# Substitutions in a nanobody against a putative sporulation initiation phosphotransferase F

The target, putative sporulation initiation phosphotransferase F from Desulfobacteraceae: MPQETEIPVLASHMGNNETVMIIDDVAEQIEIATVILKKLGYRAVSASSGEEAITYLKSASVDILILDMVMEPGMDGLDTYKKILEIHPGQKAVIVSGYAENNRVKQLQRLGATHYVKKPYTIDKIGKALKEALEK

The starting nanobody: QVQLQESGGGLVQPGGSLRLSCAASGSLFSFLNLGWYRQDPGKGRELVALISTKGGTMYAGSVKGRFTISRDNAKNTVYLEMSSLKPEDTAVYYCNAIRIIGSGDDEDFWGQGTQVTVSS

The site centred on a target helix, where Ile32, Val35 and Ile36 formed a hydrophobic patch between acidic Glu31 and basic Lys38 and Lys39. The binder's CDR2 covered the patch and reached the target's Pro120 to Asp124 stretch, while CDR3 faced the lysines.

All structures and binding outcomes here were predicted, not measured. Each trial modified the template, the best design so far. Substituted residues belong to the binder and their contact partners to the target, with each chain numbered sequentially rather than by an antibody scheme.

## Trial 1: serine 52 to arginine, tyrosine 59 to glutamine

In CDR2, Ser52 hydrogen-bonded to target Glu31 and touched Ile32, while Tyr59 made a backbone-to-backbone hydrogen bond with Ile123. Predicted affinity decreased sharply. No reliable binding pose emerged, possibly because arginine was too long for the space against the helix.

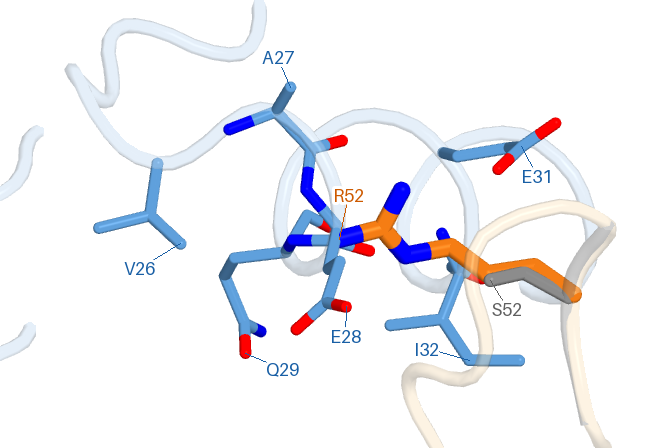
Serine 52 to arginine, overlaid on the template's pose, with the old side chain gray, the new one orange and target residues, including Glu31 and Ile32, blue. In every panel, a dashed line is a polar contact in that particular model; the description keeps to bonds found in a majority of the models.

## Trial 2: threonine 53 to serine, lysine 54 to alanine

Both CDR2 residues rested against target Glu31 and hydrogen-bonded to it, Lys54 through its backbone. The pair was predicted to be damaging. Both bonds survived but the packing did not, suggesting that side-chain bulk, or lysine's charge beside the glutamate, had helped.

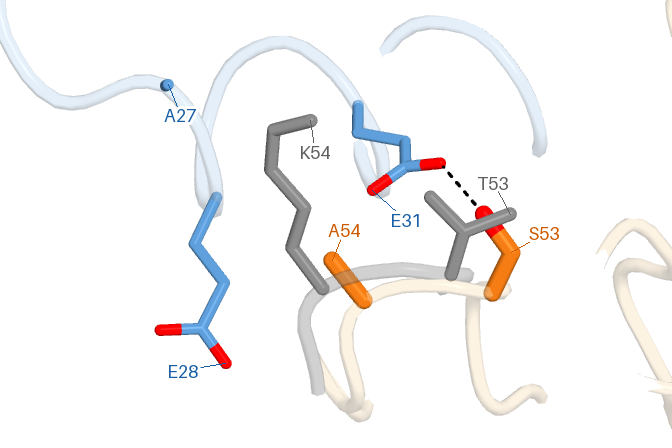
Threonine 53 to serine and lysine 54 to alanine, near target Glu28 and Glu31.

## Trial 3: leucine 50 to glutamine, aspartate 106 to histidine

Leu50 in CDR2 covered target Ile32, Val35 and Ile36, and Asp106 in CDR3 formed a salt bridge with Lys38. The substitutions were predicted to be severely damaging, leaving the binder's placement uncertain. Burying a polar amide or removing the negative charge could each explain this.

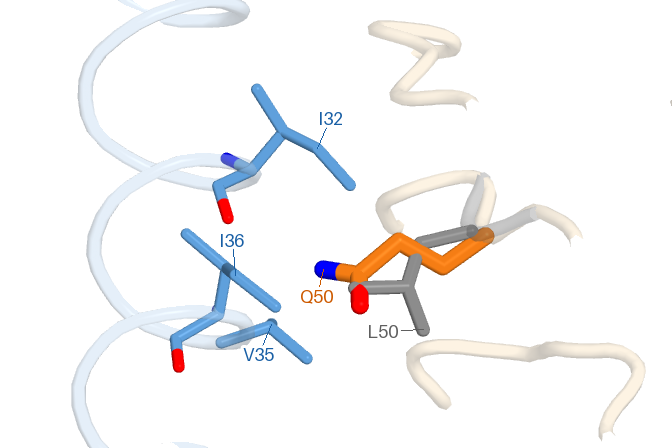
Leucine 50 to glutamine, overlaid on the template's pose beside target Ile32, Val35 and Ile36.

## Trial 4: serine 52 to leucine, glycine 56 to threonine

Ser52 bonded to target Glu31, while Gly56, also in CDR2, only grazed Glu28 and Ile32. Predicted affinity fell steeply, and no dependable complex was modelled. Leucine lacked serine's hydroxyl, and either larger side chain may have crowded the helix.

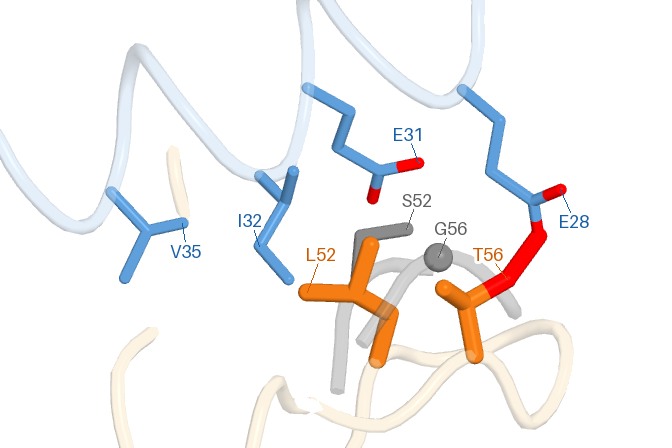
Serine 52 to leucine and glycine 56 to threonine, near target Glu28, Glu31 and Ile32.

## Trial 5: methionine 58 to leucine, aspartate 105 to glycine

Met58 in CDR2 spanned target Ile32, Ile36, Tyr121, Thr122 and Ile123, whereas Asp105 in CDR3 had no steady partner. The pair was predicted to be tolerated, with affinity about unchanged, and the template stayed.

Leu58 kept every partner except Thr122, and binder Tyr59 lost its bond to Ile123. New packing of binder Asn33 against Glu31 and binder Ile98 against Val35 may have compensated.

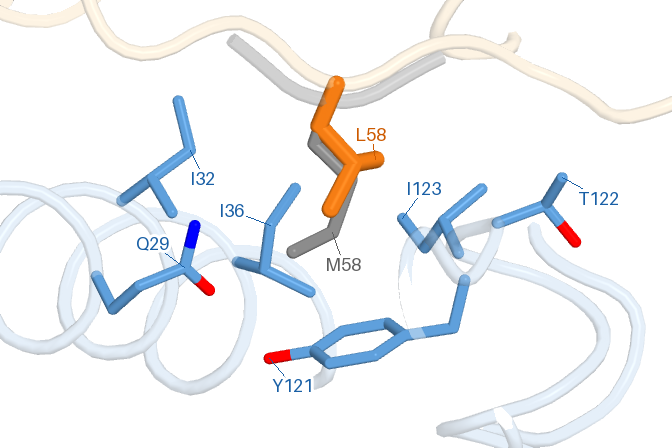
Methionine 58 to leucine, among target Ile32, Ile36, Tyr121 and Ile123.

## Trial 6: asparagine 33 to tyrosine, asparagine 96 to lysine

Asn33 in CDR1 touched target Val35, and Asn96 in CDR3 hydrogen-bonded to Lys39. A large decrease in predicted affinity followed, with no settled pose. The new lysine may have been repelled by Lys39, or the tyrosine ring may have lacked room.

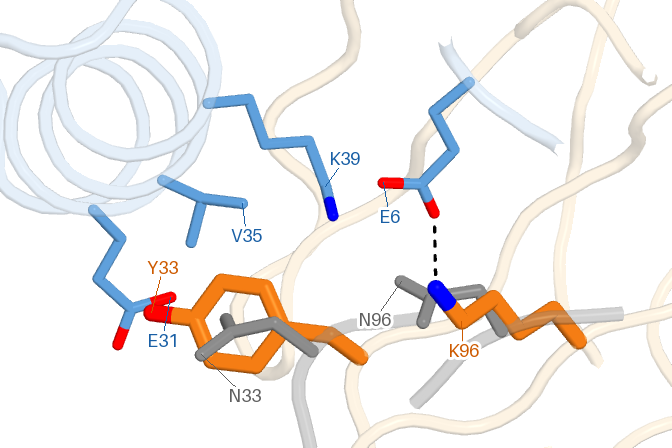
Asparagine 33 to tyrosine and asparagine 96 to lysine, near target Val35 and Lys39.

## Trial 7: serine 52 to phenylalanine, tyrosine 59 to threonine

Ser52 lay against target Glu31 and Ile32, and the Tyr59 backbone bonded to Ile123. This pair was predicted to be highly damaging, and the binder could not be placed reliably. Bulk at position 52 was again a plausible cause, though it was never tested alone.

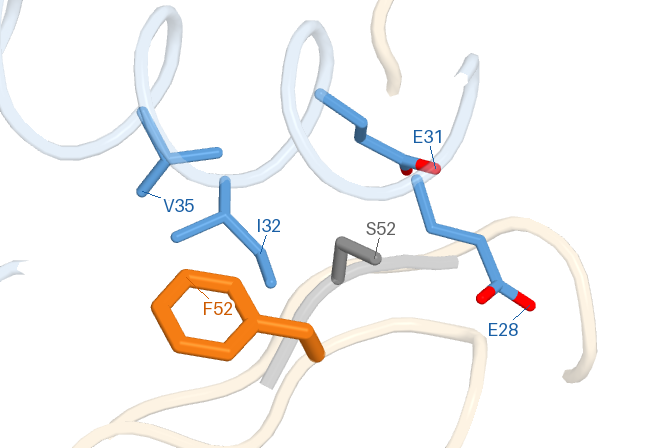
Serine 52 to phenylalanine, near target Glu31, Ile32 and Val35.

## Trial 8: glycine 56 to isoleucine, isoleucine 100 to proline

Gly56 skimmed target Glu28 and Ile32, while Ile100 in CDR3 leaned on Val35 and Lys38. Predicted affinity decreased, and the pose became uncertain. Branched isoleucine may have been too large at position 56, or proline may have distorted CDR3.

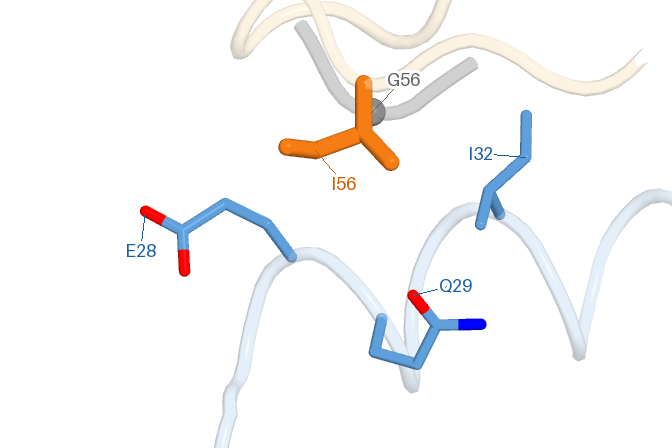
Glycine 56 to isoleucine, near target Glu28, Gln29 and Ile32.

## Trial 9: glycine 56 to alanine, glycine 104 to aspartate

Gly56 scarcely reached target Glu28 and Ile32, and Gly104 in CDR3 had no steady partner. The substitutions were predicted to be advantageous, and both entered the template.

Ala56 packed against Glu28 and Ile32, and binder framework residue Leu47 gained contact with Lys39. The methyl group plausibly filled a small gap. Asp104 made no lasting contact, although a contribution from it could not be excluded.

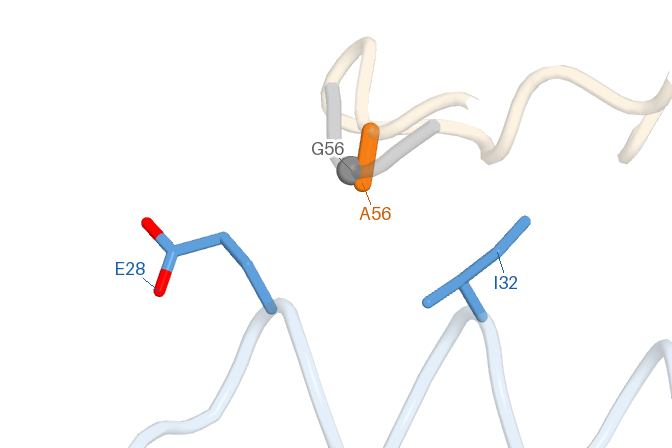
Glycine 56 to alanine, beside target Glu28 and Ile32.

## Trial 10: methionine 58 to leucine, aspartate 106 to threonine

Met58 linked the target's helix to its Tyr121 to Ile123 stretch, and Asp106 paired with Lys38. Predicted affinity decreased greatly.

Thr106 touched Lys38 without a salt bridge, and Leu58 lost Thr122. Binder Ser52 also lost its bond to Glu31, Ala56 its packing on Ile32, and Leu47 its contact with Lys39. Because Leu58 had been tolerated in trial 5, the missing charge was the likelier cause.

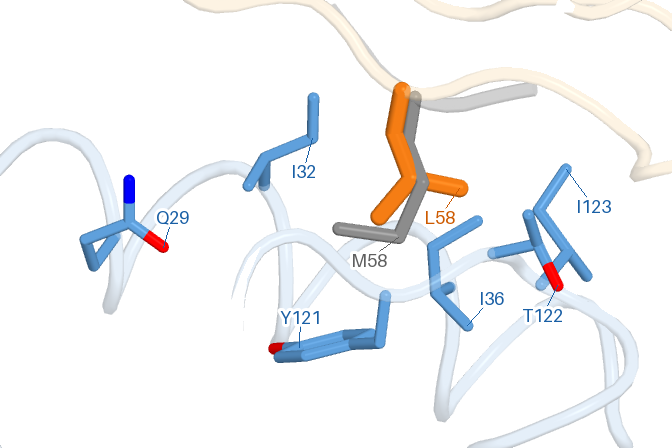
Methionine 58 to leucine, near target Ile32, Ile36 and Tyr121 to Ile123.

## Trial 11: lysine 54 to arginine, methionine 58 to phenylalanine

In this template, Lys54 lay along target Glu28 and Glu31, and Met58 reached from Ile32 and Ile36 across to Ile123. The pair was predicted to be damaging.

Arg54 only brushed Ala27 and Glu31, Phe58 lost Ile123, and binder Leu47 lost Lys39. Positive charge alone did not preserve the packing at 54, and a rigid ring may have fitted less well than flexible methionine.

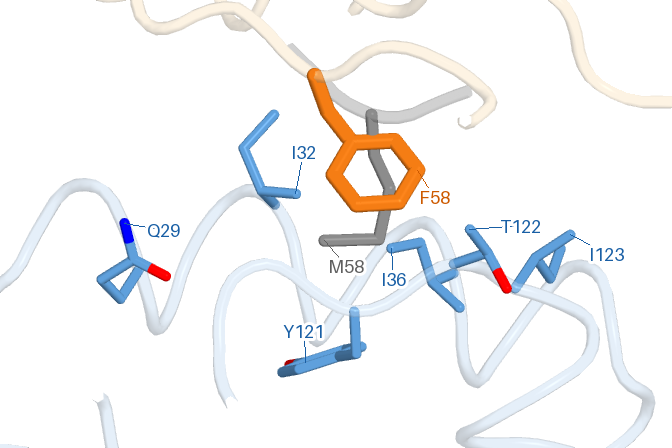
Methionine 58 to phenylalanine, among target Ile32, Ile36, Tyr121 and Ile123.

## Trial 12: leucine 50 to phenylalanine, aspartate 108 to alanine

Leu50 sat on target Val35 and Ile36, and Asp108 in CDR3 formed a salt bridge with Lys39. Predicted affinity dropped heavily, with no trustworthy pose. The ring may have overfilled the patch, while alanine offered the lysine no opposing charge.

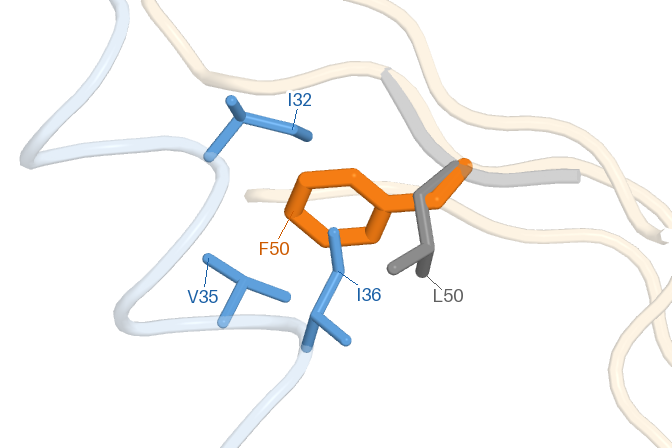
Leucine 50 to phenylalanine, overlaid on the template's pose beside target Ile32, Val35 and Ile36.

## Trial 13: serine 52 to lysine, methionine 58 to serine

Ser52 bonded to target Glu31, and Met58's partners included Ile32, Ile36 and Ile123. The substitutions were predicted to be very damaging, and no convincing complex emerged. Lysine may have been too large despite complementing Glu31 in charge, and serine probably could not replace methionine's hydrophobic surface.

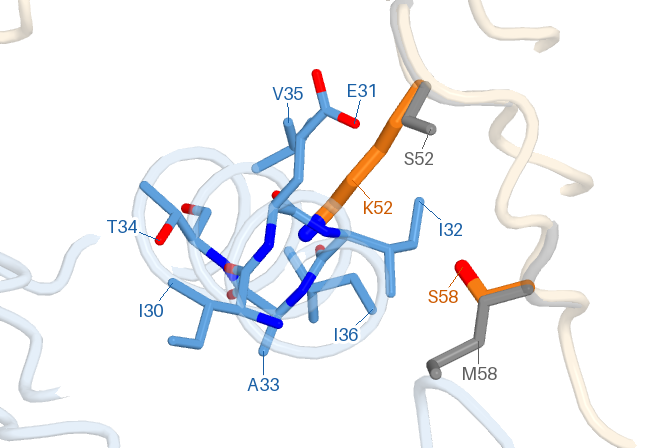
Serine 52 to lysine and methionine 58 to serine, overlaid on the template's pose near target Glu31, Ile32 and Ile36.

## Trial 14: threonine 53 to serine, alanine 56 to glycine

Thr53 hydrogen-bonded to target Glu31, and Ala56 pressed against Glu28 and Ile32. Predicted affinity decreased.

Ser53 kept the bond, but Gly56 hardly reached its neighbours and binder Leu47 lost Lys39. This reversed the contacts gained in trial 9, suggesting that the alanine methyl mattered, although Ser53 had also accompanied the decrease in trial 2.

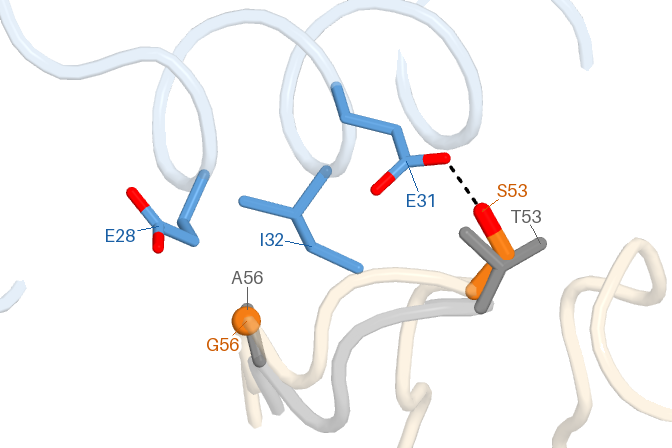
Threonine 53 to serine and alanine 56 to glycine, near target Glu28, Glu31 and Ile32.

## Trial 15: asparagine 33 to glycine, tyrosine 59 to arginine

Asn33 contacted target Val35, and Tyr59 shared a backbone hydrogen bond with Ile123. The pair was predicted to be strongly damaging, leaving the pose unresolved. Glycine presumably gave up the Val35 packing. Arginine could in principle keep a backbone bond, so the contacts left its role unexplained.

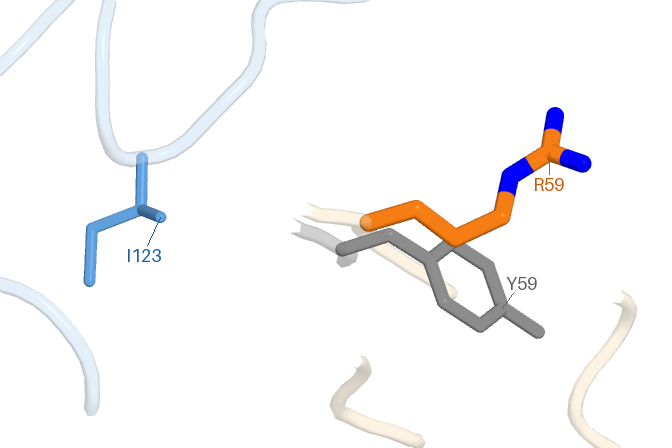
Tyrosine 59 to arginine, beside target Ile123.

## Trial 16: alanine 56 to serine, serine 103 to proline

Ala56 rested on target Glu28 and Ile32, while Ser103 in CDR3 made only glancing contact with Lys38. Predicted affinity increased, and the variant became the template.

Ser56 retained only the Ile32 packing, and the Pro103 backbone hydrogen-bonded to Lys38. Proline may have stiffened the loop with its carbonyl facing the lysine, but neither substitution was isolated.

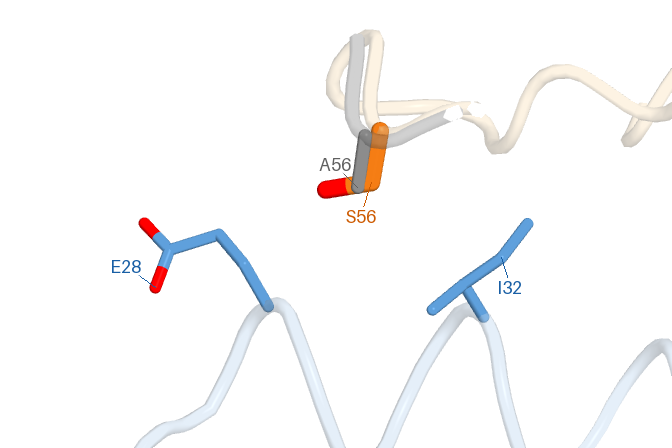
Alanine 56 to serine, beside target Glu28 and Ile32.

## Trial 17: leucine 50 to methionine, isoleucine 98 to methionine

Leu50 covered target Val35 and Ile36, and Ile98 in CDR3 touched Lys39. The pair was predicted to be advantageous and was carried forward.

Both methionines kept those contacts, with Met50 adding Lys39 and Met98 adding Val35 and Lys38. Their longer, unbranched chains probably followed the helix surface, including the lysines' hydrocarbon stems, more closely. Their separate contributions remained unknown.

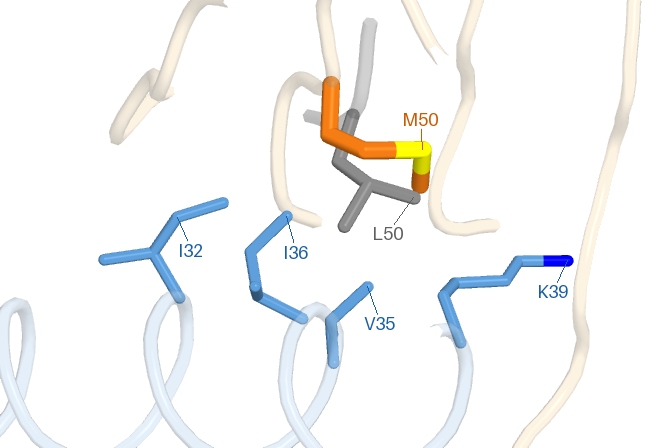
Leucine 50 to methionine, near target Val35, Ile36 and Lys39.

## The final design and what the predictions favored

The best design came from trial 17: QVQLQESGGGLVQPGGSLRLSCAASGSLFSFLNLGWYRQDPGKGRELVAMISTKGSTMYAGSVKGRFTISRDNAKNTVYLEMSSLKPEDTAVYYCNAMRIIGPDDDEDFWGQGTQVTVSS

It carried Met50, Ser56, Met98, Pro103 and Asp104, and its predicted affinity was far above that of the start. In its confidently modelled interface, binder Asp104 now formed a salt bridge with target Arg43.

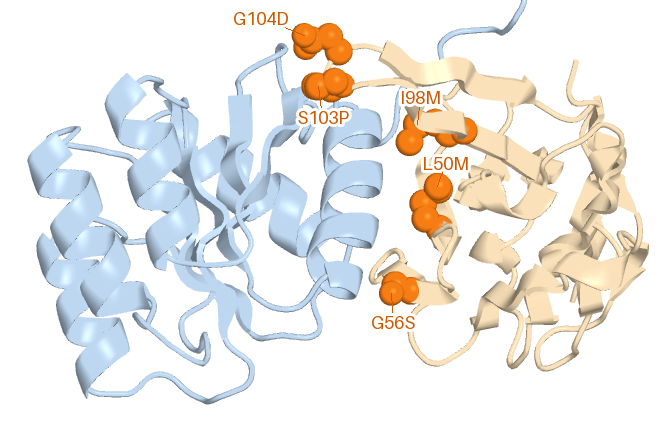
The final complex, with the target pale blue, the binder pale orange and side chains that differ from the start as orange spheres.

The predictions favored flexible hydrophobic side chains over the target's Ile32, Val35 and Ile36 patch, namely methionine at binder positions 50, 58 and 98. Near target Glu31 and Ile32, they favored keeping binder Ser52, Thr53 and Lys54, with a small alanine or serine at 56. Target Lys38 and Lys39 were best served by acidic Asp106 and Asp108 and by hydrogen bonds from Asn96 and the Pro103 backbone. Binder Asn33 and Tyr59 also appeared worth keeping.

Because substitutions came in pairs, the individual warnings were inferences. The predictions argued against large side chains at 52, branched ones at 56, aromatic or polar ones at 50 and 58, and removing negative charge or adding positive charge opposite the target's lysines.